The binder, an antibody Fv, covers a patch of the ribonuclease P protein component where a short helix and the loop after it meet the exposed face of several strands. Hydrophobic side chains lie across this surface, with lysines among and around them.

Target: MTETSDKTFPKSIRLLNAKDYSEVFSSVDIKISTQFFLCLARKRHDTNPRLGIIVAKKNVRLAVNRNRVKRLLRESFRHHKQDIPSYDIVLLAKHSSNQAEAEKISKELQYVWRKLKQKAKS

Starting design: VH: QVQLQQPGAELVQPGTSVRLSCKASGYGLTPDVTHWVKQRPGQGLEWIGEINLDDGKTNYNEKFKTKATLTVDKSSSTAYMQLSSLTSEDSAVYYCTRIEILVYGFAYWGQGTLVTVSA VL: DIQMTQSPASLSASVGETVTITCRASGNIDIIVAWYQQKQGKSPQLLVYNAADLLDGVPSRFSGSESGTQYSLKINSLQPEDFGSYYCQHDYNNIYTFGSGTKLELK

This is the structural model for those sequences.
Amino acid sequence: MTETSDKTFPKSIRLLNAKDYSEVFSSVDIKISTQFFLCLARKRHDTNPRLGIIVAKKNVRLAVNRNRVKRLLRESFRHHKQDIPSYDIVLLAKHSSNQAEAEKISKELQYVWRKLKQKAKS
Amino acid sequence: QVQLQQPGAELVQPGTSVRLSCKASGYGLTPDVTHWVKQRPGQGLEWIGEINLDDGKTNYNEKFKTKATLTVDKSSSTAYMQLSSLTSEDSAVYYCTRIEILVYGFAYWGQGTLVTVSA
Amino acid sequence: DIQMTQSPASLSASVGETVTITCRASGNIDIIVAWYQQKQGKSPQLLVYNAADLLDGVPSRFSGSESGTQYSLKINSLQPEDFGSYYCQHDYNNIYTFGSGTKLELK
């Protein structure tokens, strides 16, 4: 049935459709820009955060690199979800993420989650 | 793909008001939020404010909060900016612009409306 | 109260030269930076987003960079079509601010 490696990103923790993404972009409460990512977040009423991922071909041309970045993003979100505040979060990968080392991406994502938590308390 | 249509020019009298339009059309990945930018002749760009066409929510540059009023006609996908109590300082080109989601920058611009406030 | 200072205000250069335009933020801030080109009588055109990412179709002689609170646009080997005005722009807490601009003129 479901394996943890394939099914670690359930519908309850992700943005599901174009409307979900558009609502974040239309009213962004928190913005965090790093070397590899742009994070846009909108406050939710529910108790769980949700993640939407944009790894556009314009920014990351090779499919293998897009899939790698998406996997690293989903894995980081899943591992840190308990510390991530209840926001709808869109992460956009910048061009610089193309061939960035997995360790650097993971460290930067940890920074994004900490910064998001800090900004949510202000 | 996304196009923002603005009238080319408006000639107006001091002390009056003018309402500028920006009609969005076409297909693209853009928030339904229109931004306005002022440029006086030979000068730089100044962000005036933004309006969400779905709910009419606005966010203004404090400098323009009493000069500009942003409204929408959702049914025609048109944003409006009214400039009040016009003076020569208001003579400028006024652009509307929108963010492209995939690049997250002002990628779509109207051609601008030249407002001339003549004595 | 974050200010962005763009310099220089004007710059004269010859075709083939390399030029750099800078914007400096007045403090440590989490900002989103873009660069725009505006040719005489035309609307601004986005060149660089996220400080360093080139929009498709922008020649590779353009590059953006950031270091601390300084953001730079570099144009290698200027071409005749590169003359015009350049603006940085930042987004901080949903307030959008353009730099004062740099007029790049043919020497």

Residues are numbered sequentially along each chain, not by an antibody scheme. Every structure and binding outcome here comes from computation rather than measurement.

## Variant 1: Heavy 104, light 30 and 53

Heavy p.Tyr104Arg, light p.Asp30Thr and light p.Asp53Lys together are predicted to weaken binding greatly relative to the starting design. Heavy Tyr104 originally rests against target Phe25, Lys31, Leu38 and Leu40 and hydrogen-bonds to Lys31. Light Asp30 pairs with target Lys119, and light Asp53 bonds to the target's His95 backbone. The variant cannot be placed reliably. Adding positive charge near a lysine-rich surface may hurt, but no single mutation can be blamed.

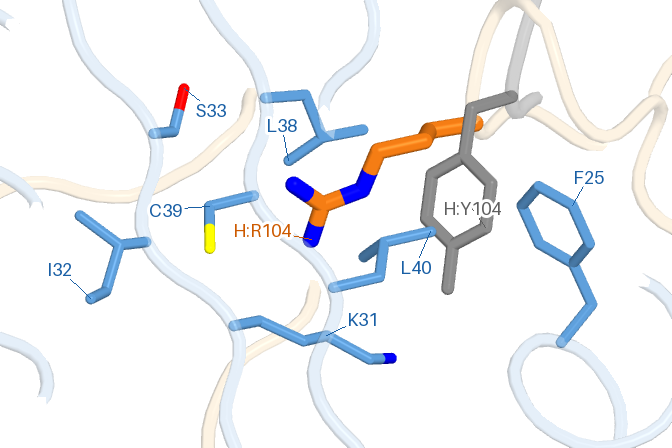
Heavy p.Tyr104Arg, overlaid on the earlier pose near target Phe25, Lys31, Leu38 and Leu40, with the old side chain gray, the new one orange and target residues blue. Here and below, any dashes link polar atoms that lie close in one sampled model; the text counts only contacts that most of the models share.

## Variant 2: Light 94

Light p.Asn94Phe is computed to be unfavorable. Asparagine hydrogen-bonds to target Lys31 and the Val28 backbone. A phenyl ring can make neither bond, which may explain why the variant's binding mode is uncertain.

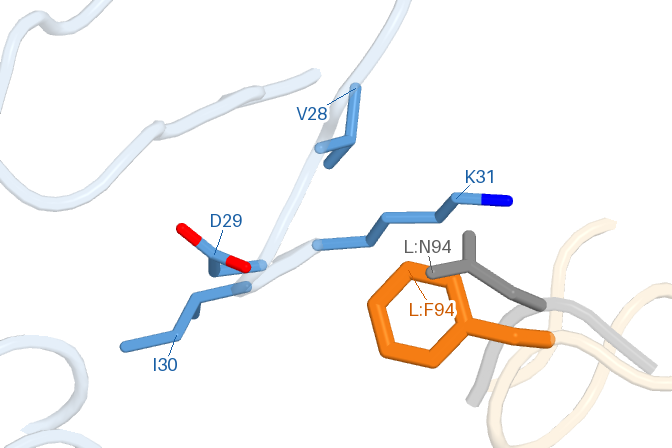
Light p.Asn94Phe beside target Val28 and Lys31.

## Variant 3: Light 53

Light p.Asp53Ile is predicted to diminish binding sharply. Aspartate lies against target His95 and bonds to its backbone, whereas the isoleucine variant finds no dependable placement. The site seems to need a polar group that reaches the backbone.

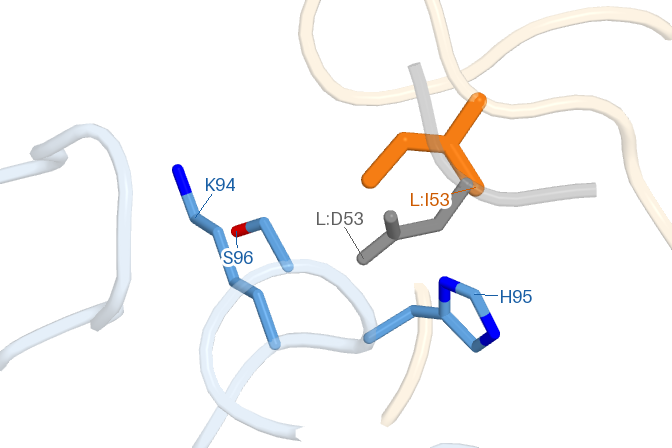
Light p.Asp53Ile near target Lys94, His95 and Ser96.

## Variant 4: Heavy 102, light 31 and 53

Combining heavy p.Leu102Gly, light p.Ile31Leu and light p.Asp53Ser is computed to be highly unfavorable, and no clear complex emerges. The original heavy Leu102 and light Ile31 only graze the target. Suspicion therefore falls on light 53, where serine may be too short to keep the backbone bond, though the three effects are not separated.

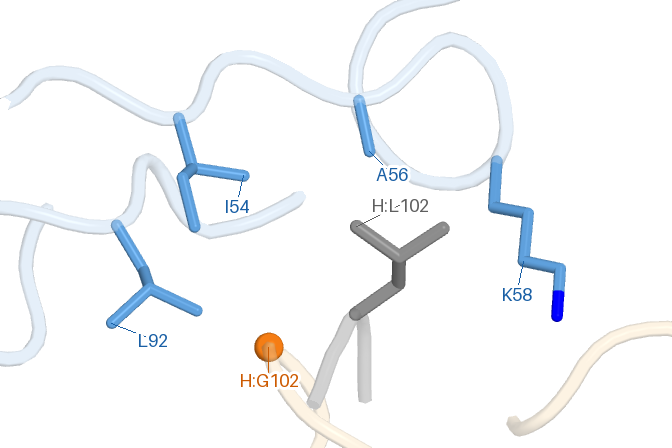
Heavy p.Leu102Gly, overlaid on the earlier pose near target Ile54, Lys58 and Leu92.

## Variant 5: Heavy 32

Heavy p.Asp32Pro is predicted to strengthen binding, and this variant becomes the running best. Aspartate has no consistent partner, while proline nestles against Ser26 of the target helix. Its ring restricts the backbone, so it may also steady CDR-H1.

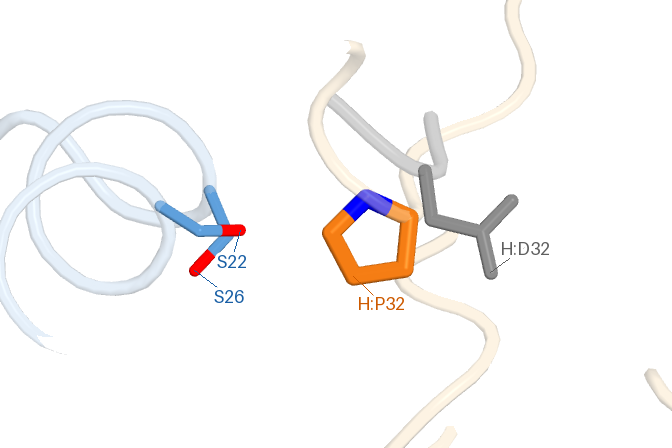
Heavy p.Asp32Pro beside target Ser22 and Ser26.

## Variant 6: Heavy 102

On its own, heavy p.Leu102Gly is predicted to boost binding and joins the running best. Both leucine and glycine merely brush target Ile54 and Leu92. The changes appear elsewhere: heavy Leu29 now meets target Ala18, heavy Ile101 meets Ser22, and light Asp53 shifts its packing from His95 to Lys94. Less bulk or more flexibility in CDR-H3 may let the binder settle against the helix. This also points toward the light-chain mutations as the trouble in variant 4, although the background differs.

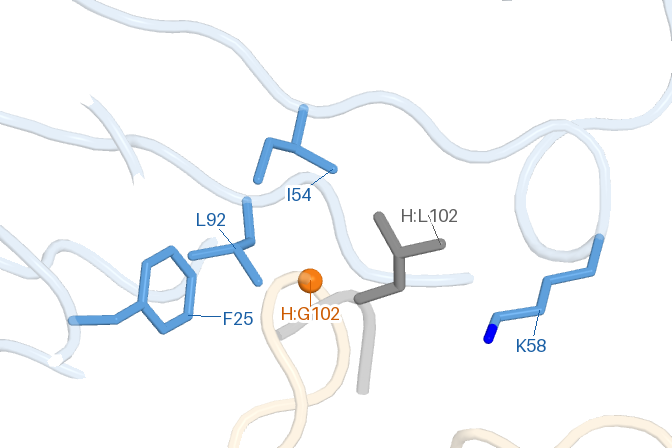
Heavy p.Leu102Gly near target Phe25, Ile54, Lys58 and Leu92.

## Variant 7: Heavy 100

Heavy p.Glu100Asp leaves predicted binding essentially unchanged and is not kept. The shorter side chain has the same charge and the same marginal contact with target Phe25.

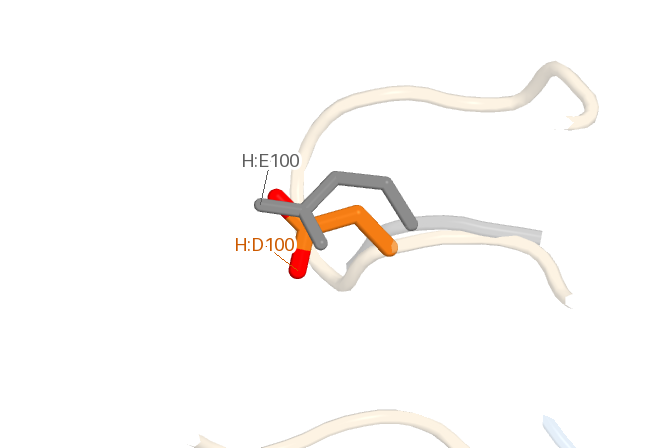
Heavy p.Glu100Asp, with no target residue close enough to draw.

## Variant 8: Heavy 52, 54 and 100

Heavy p.Asn52Ser, p.Asp54Tyr and p.Glu100Asp together are predicted to weaken binding. New contacts do form: heavy Ser52 rests on target Ser26, heavy Tyr54 bonds to Glu23, and heavy Asp100 pairs with Lys58. Heavy Lys57 and Ile101 also find new partners. However, heavy Leu29, Pro31 and Ile101 lose target Ala18, Ser26 and Ser22, respectively. Close packing along the helix appears to be worth more than these gains.

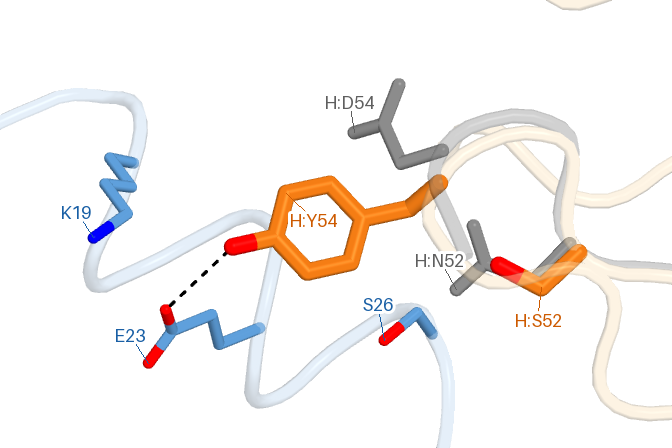
Heavy p.Asp54Tyr and p.Asn52Ser near target Lys19, Glu23 and Ser26, with the old binder overlaid on the new pose.

## Variant 9: Heavy 103

Heavy p.Val103Pro is computed to be about neutral, so valine stays. Proline gives up faint contacts with target Lys58 and Leu92, while light Asp53 gains one with target Asn59. This side chain seems to contribute little directly.

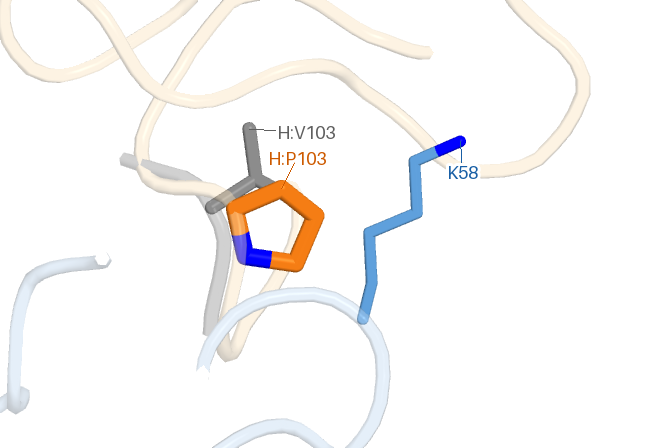
Heavy p.Val103Pro near target Lys58.

## Variant 10: Heavy 52, 57 and 100

With heavy p.Asn52Ser, p.Lys57Asn and p.Glu100Asp, binding is predicted to weaken severely, and the binder's position becomes uncertain. None of the original residues engages the target firmly, so the contacts do not explain the loss. Since the change at 100 is neutral alone, the CDR-H2 mutations are the likelier cause.

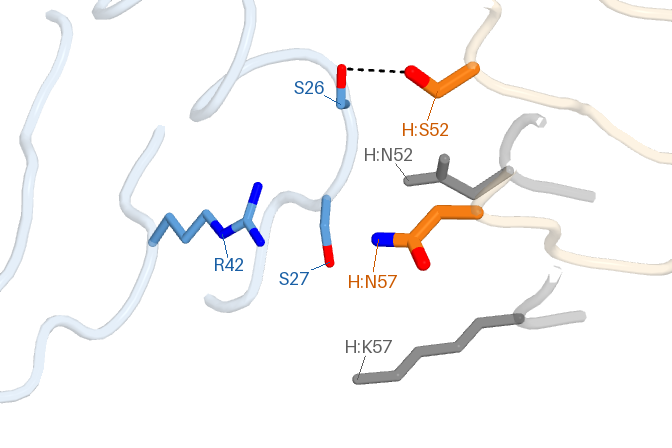
Heavy p.Asn52Ser and p.Lys57Asn near target Ser26, Ser27 and Arg42.

## Variant 11: Light 94

Light p.Asn94Asp is computed to be strongly unfavorable, leaving no trustworthy model of the complex. A negative charge might seem to suit target Lys31, but asparagine also bonds to the target's Val28 backbone. Its amide can both donate and accept hydrogen bonds. Aspartate, like phenylalanine, lacks that donor, which could account for both results.

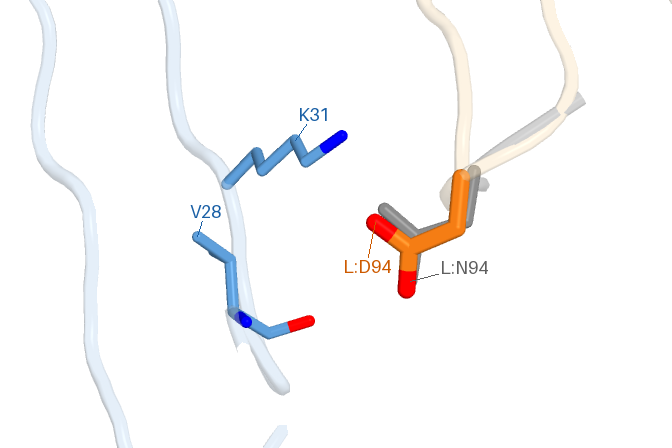
Light p.Asn94Asp, overlaid on the earlier pose beside target Val28 and Lys31.

## Variant 12: Light 91

Light p.Asp91Ala is predicted to diminish binding greatly. Aspartate lies against target Lys31 and forms a salt bridge with it; with alanine, the binder has no convincing placement. A lysine enclosed by the interface probably needs this countercharge.

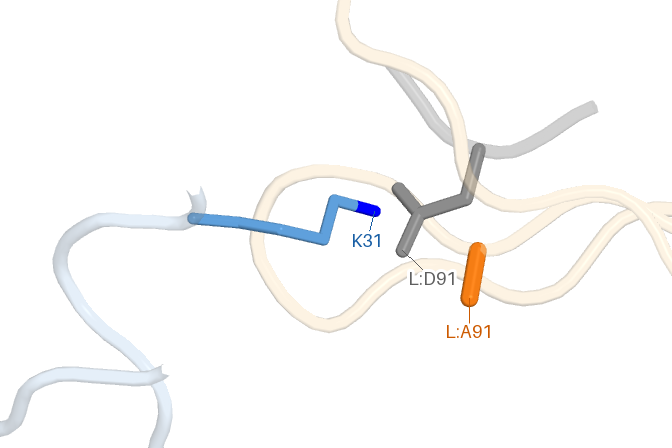
Light p.Asp91Ala beside target Lys31.

## Variant 13: Heavy 31

A large drop in binding is predicted for heavy p.Pro31Arg. Proline fits against target Phe25 and Ser26. Arginine still touches Phe25 and bonds to its backbone, but loses Ser26. The contacts with target Ala18, Ser22 and Lys94 gained in variant 6 also vanish, suggesting that a long, flexible side chain unseats the binder.

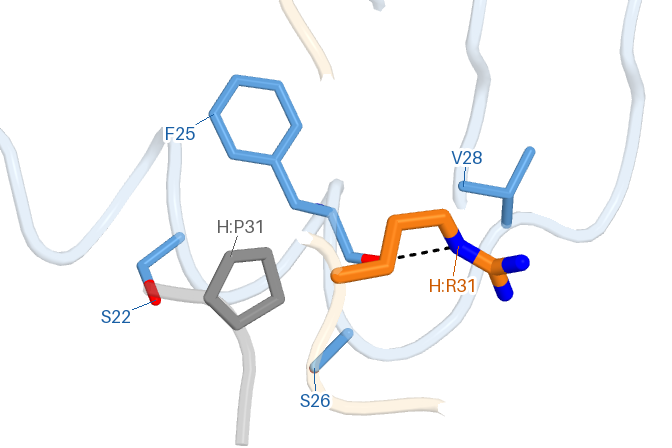
Heavy p.Pro31Arg near target Ser22, Phe25, Ser26 and Val28.

## Variant 14: Light 30

Light p.Asp30Glu makes no appreciable difference to predicted binding and is set aside. Either acid forms salt bridges with target Lys115 and Lys119. Glutamate adds a hydrogen bond to target Tyr111 without evident benefit, perhaps because its longer chain costs more to hold still.

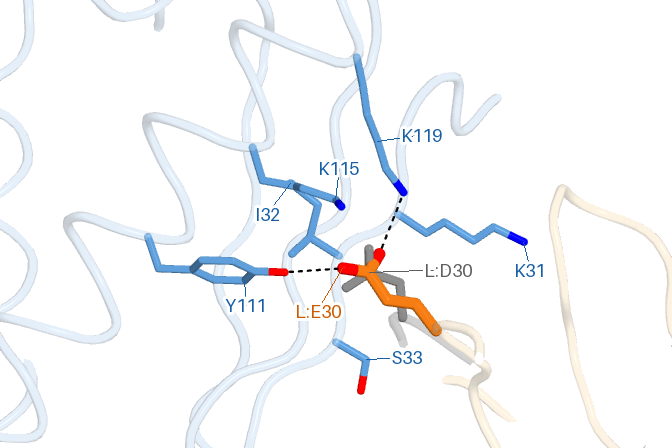
Light p.Asp30Glu near target Tyr111, Lys115 and Lys119.

## Variant 15: Heavy 52, light 31 and 53

Heavy p.Asn52Arg, light p.Ile31Val and light p.Asp53Asn together are predicted to strengthen binding, and all three enter the running best. Where heavy Asn52 skims target Ser26, arginine touches and hydrogen-bonds to Ser27, despite the nearby positive charge of target Arg42. Light 31 remains peripheral.

Light Asn53 keeps aspartate's contacts with target Lys94 and the His95 backbone, and adds packing on Asn59 and a bond to the Ala93 backbone. An amide's ability to donate as well as accept plausibly helps here. Nearby, light Leu54 and Val58 form backbone bonds with target Asn59 and Lys58, respectively. Credit belongs to the combination, as no variant isolates its parts.

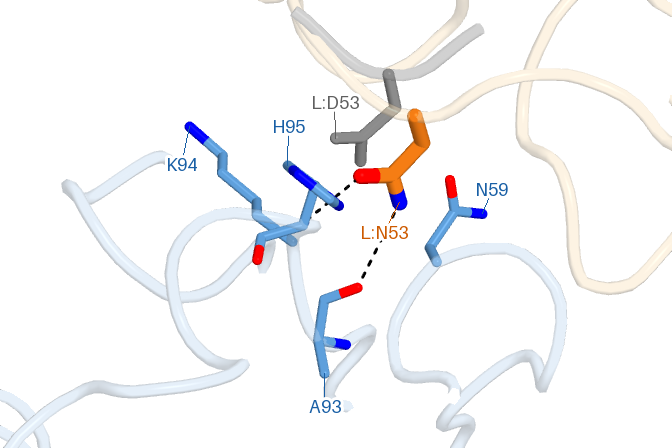
Light p.Asp53Asn among target Asn59, Ala93, Lys94 and His95.

## Variant 16: Heavy 52, 54 and 100

Applying heavy p.Arg52Ser, p.Asp54Tyr and p.Glu100Asp is computed to be very unfavorable. Serine loses arginine's hold on target Ser27. Tyrosine replaces a like-charge encounter with target Glu23 by packing against it, and heavy 100 remains marginal. Relieving that repulsion apparently cannot offset the loss. Every variant with serine at heavy 52 is predicted to fare worse, though it is never tried alone.

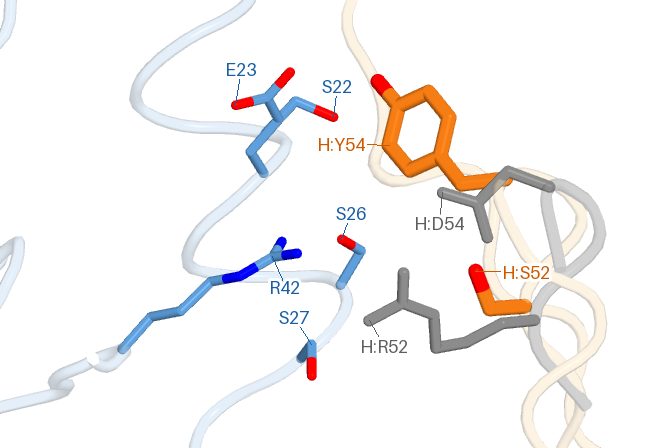
Heavy p.Arg52Ser and p.Asp54Tyr near target Glu23, Ser26, Ser27 and Arg42.

## Variant 17: Heavy 52 and 104, light 91

Heavy p.Arg52Lys, heavy p.Tyr104Lys and light p.Asp91Ser together are predicted to diminish binding drastically, with no reliable binding mode. Besides altering the partner of target Ser27, they remove the aromatic ring from the hydrophobic patch and the acid from target Lys31. A new lysine beside Lys31 likely compounds the problem, though the individual costs are unknown.

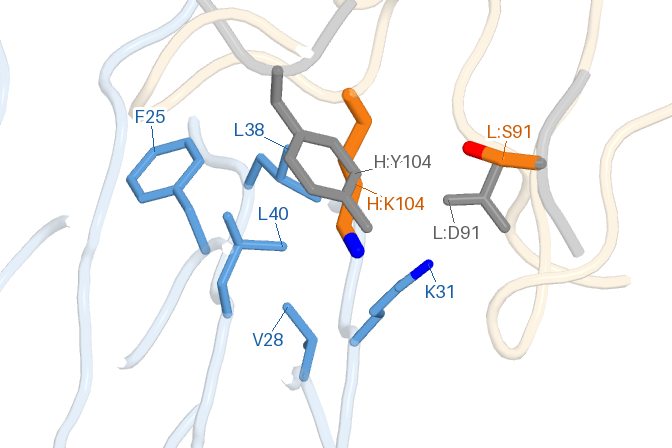
Heavy p.Tyr104Lys and light p.Asp91Ser, overlaid on the earlier pose near target Phe25, Lys31, Leu38 and Leu40.

## The resulting design

Variant 15 is the best overall, carrying heavy p.Asp32Pro, p.Asn52Arg and p.Leu102Gly with light p.Ile31Val and p.Asp53Asn. It is predicted to bind far better than the starting design, with moderate confidence in the modelled interface.

Final design: VH: QVQLQQPGAELVQPGTSVRLSCKASGYGLTPPVTHWVKQRPGQGLEWIGEIRLDDGKTNYNEKFKTKATLTVDKSSSTAYMQLSSLTSEDSAVYYCTRIEIGVYGFAYWGQGTLVTVSA VL: DIQMTQSPASLSASVGETVTITCRASGNIDVIVAWYQQKQGKSPQLLVYNAANLLDGVPSRFSGSESGTQYSLKINSLQPEDFGSYYCQHDYNNIYTFGSGTKLELK

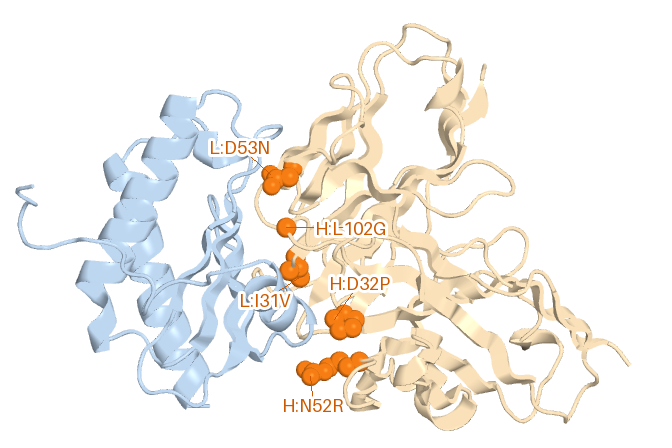
The final complex, with the target pale blue, the binder pale orange and side chains that differ from the start as orange spheres.

## What this target wants

The predictions favor surrounding target Lys31 with an acid at light 91 and an amide at light 94. The best design also keeps tyrosine at heavy 104, bonding to that lysine and covering target Phe25, Val28, Leu38 and Leu40, although this position is only changed in combinations.

Along the target helix, they favor compact prolines at heavy 31 and 32, and glycine at heavy 102, with heavy Leu29 and Ile101 packed close. Light 53 suits an aspartate or asparagine that reaches the target backbone; the asparagine, like arginine at heavy 52, is supported only as part of a set. Either acid at light 30 serves the target's Lys115 and Lys119.

The predictions argue against removing Lys31's partners, putting hydrophobic side chains at light 53 or 94, and placing arginine at heavy 31. They also caution against trading the fit along the helix for extra polar contacts.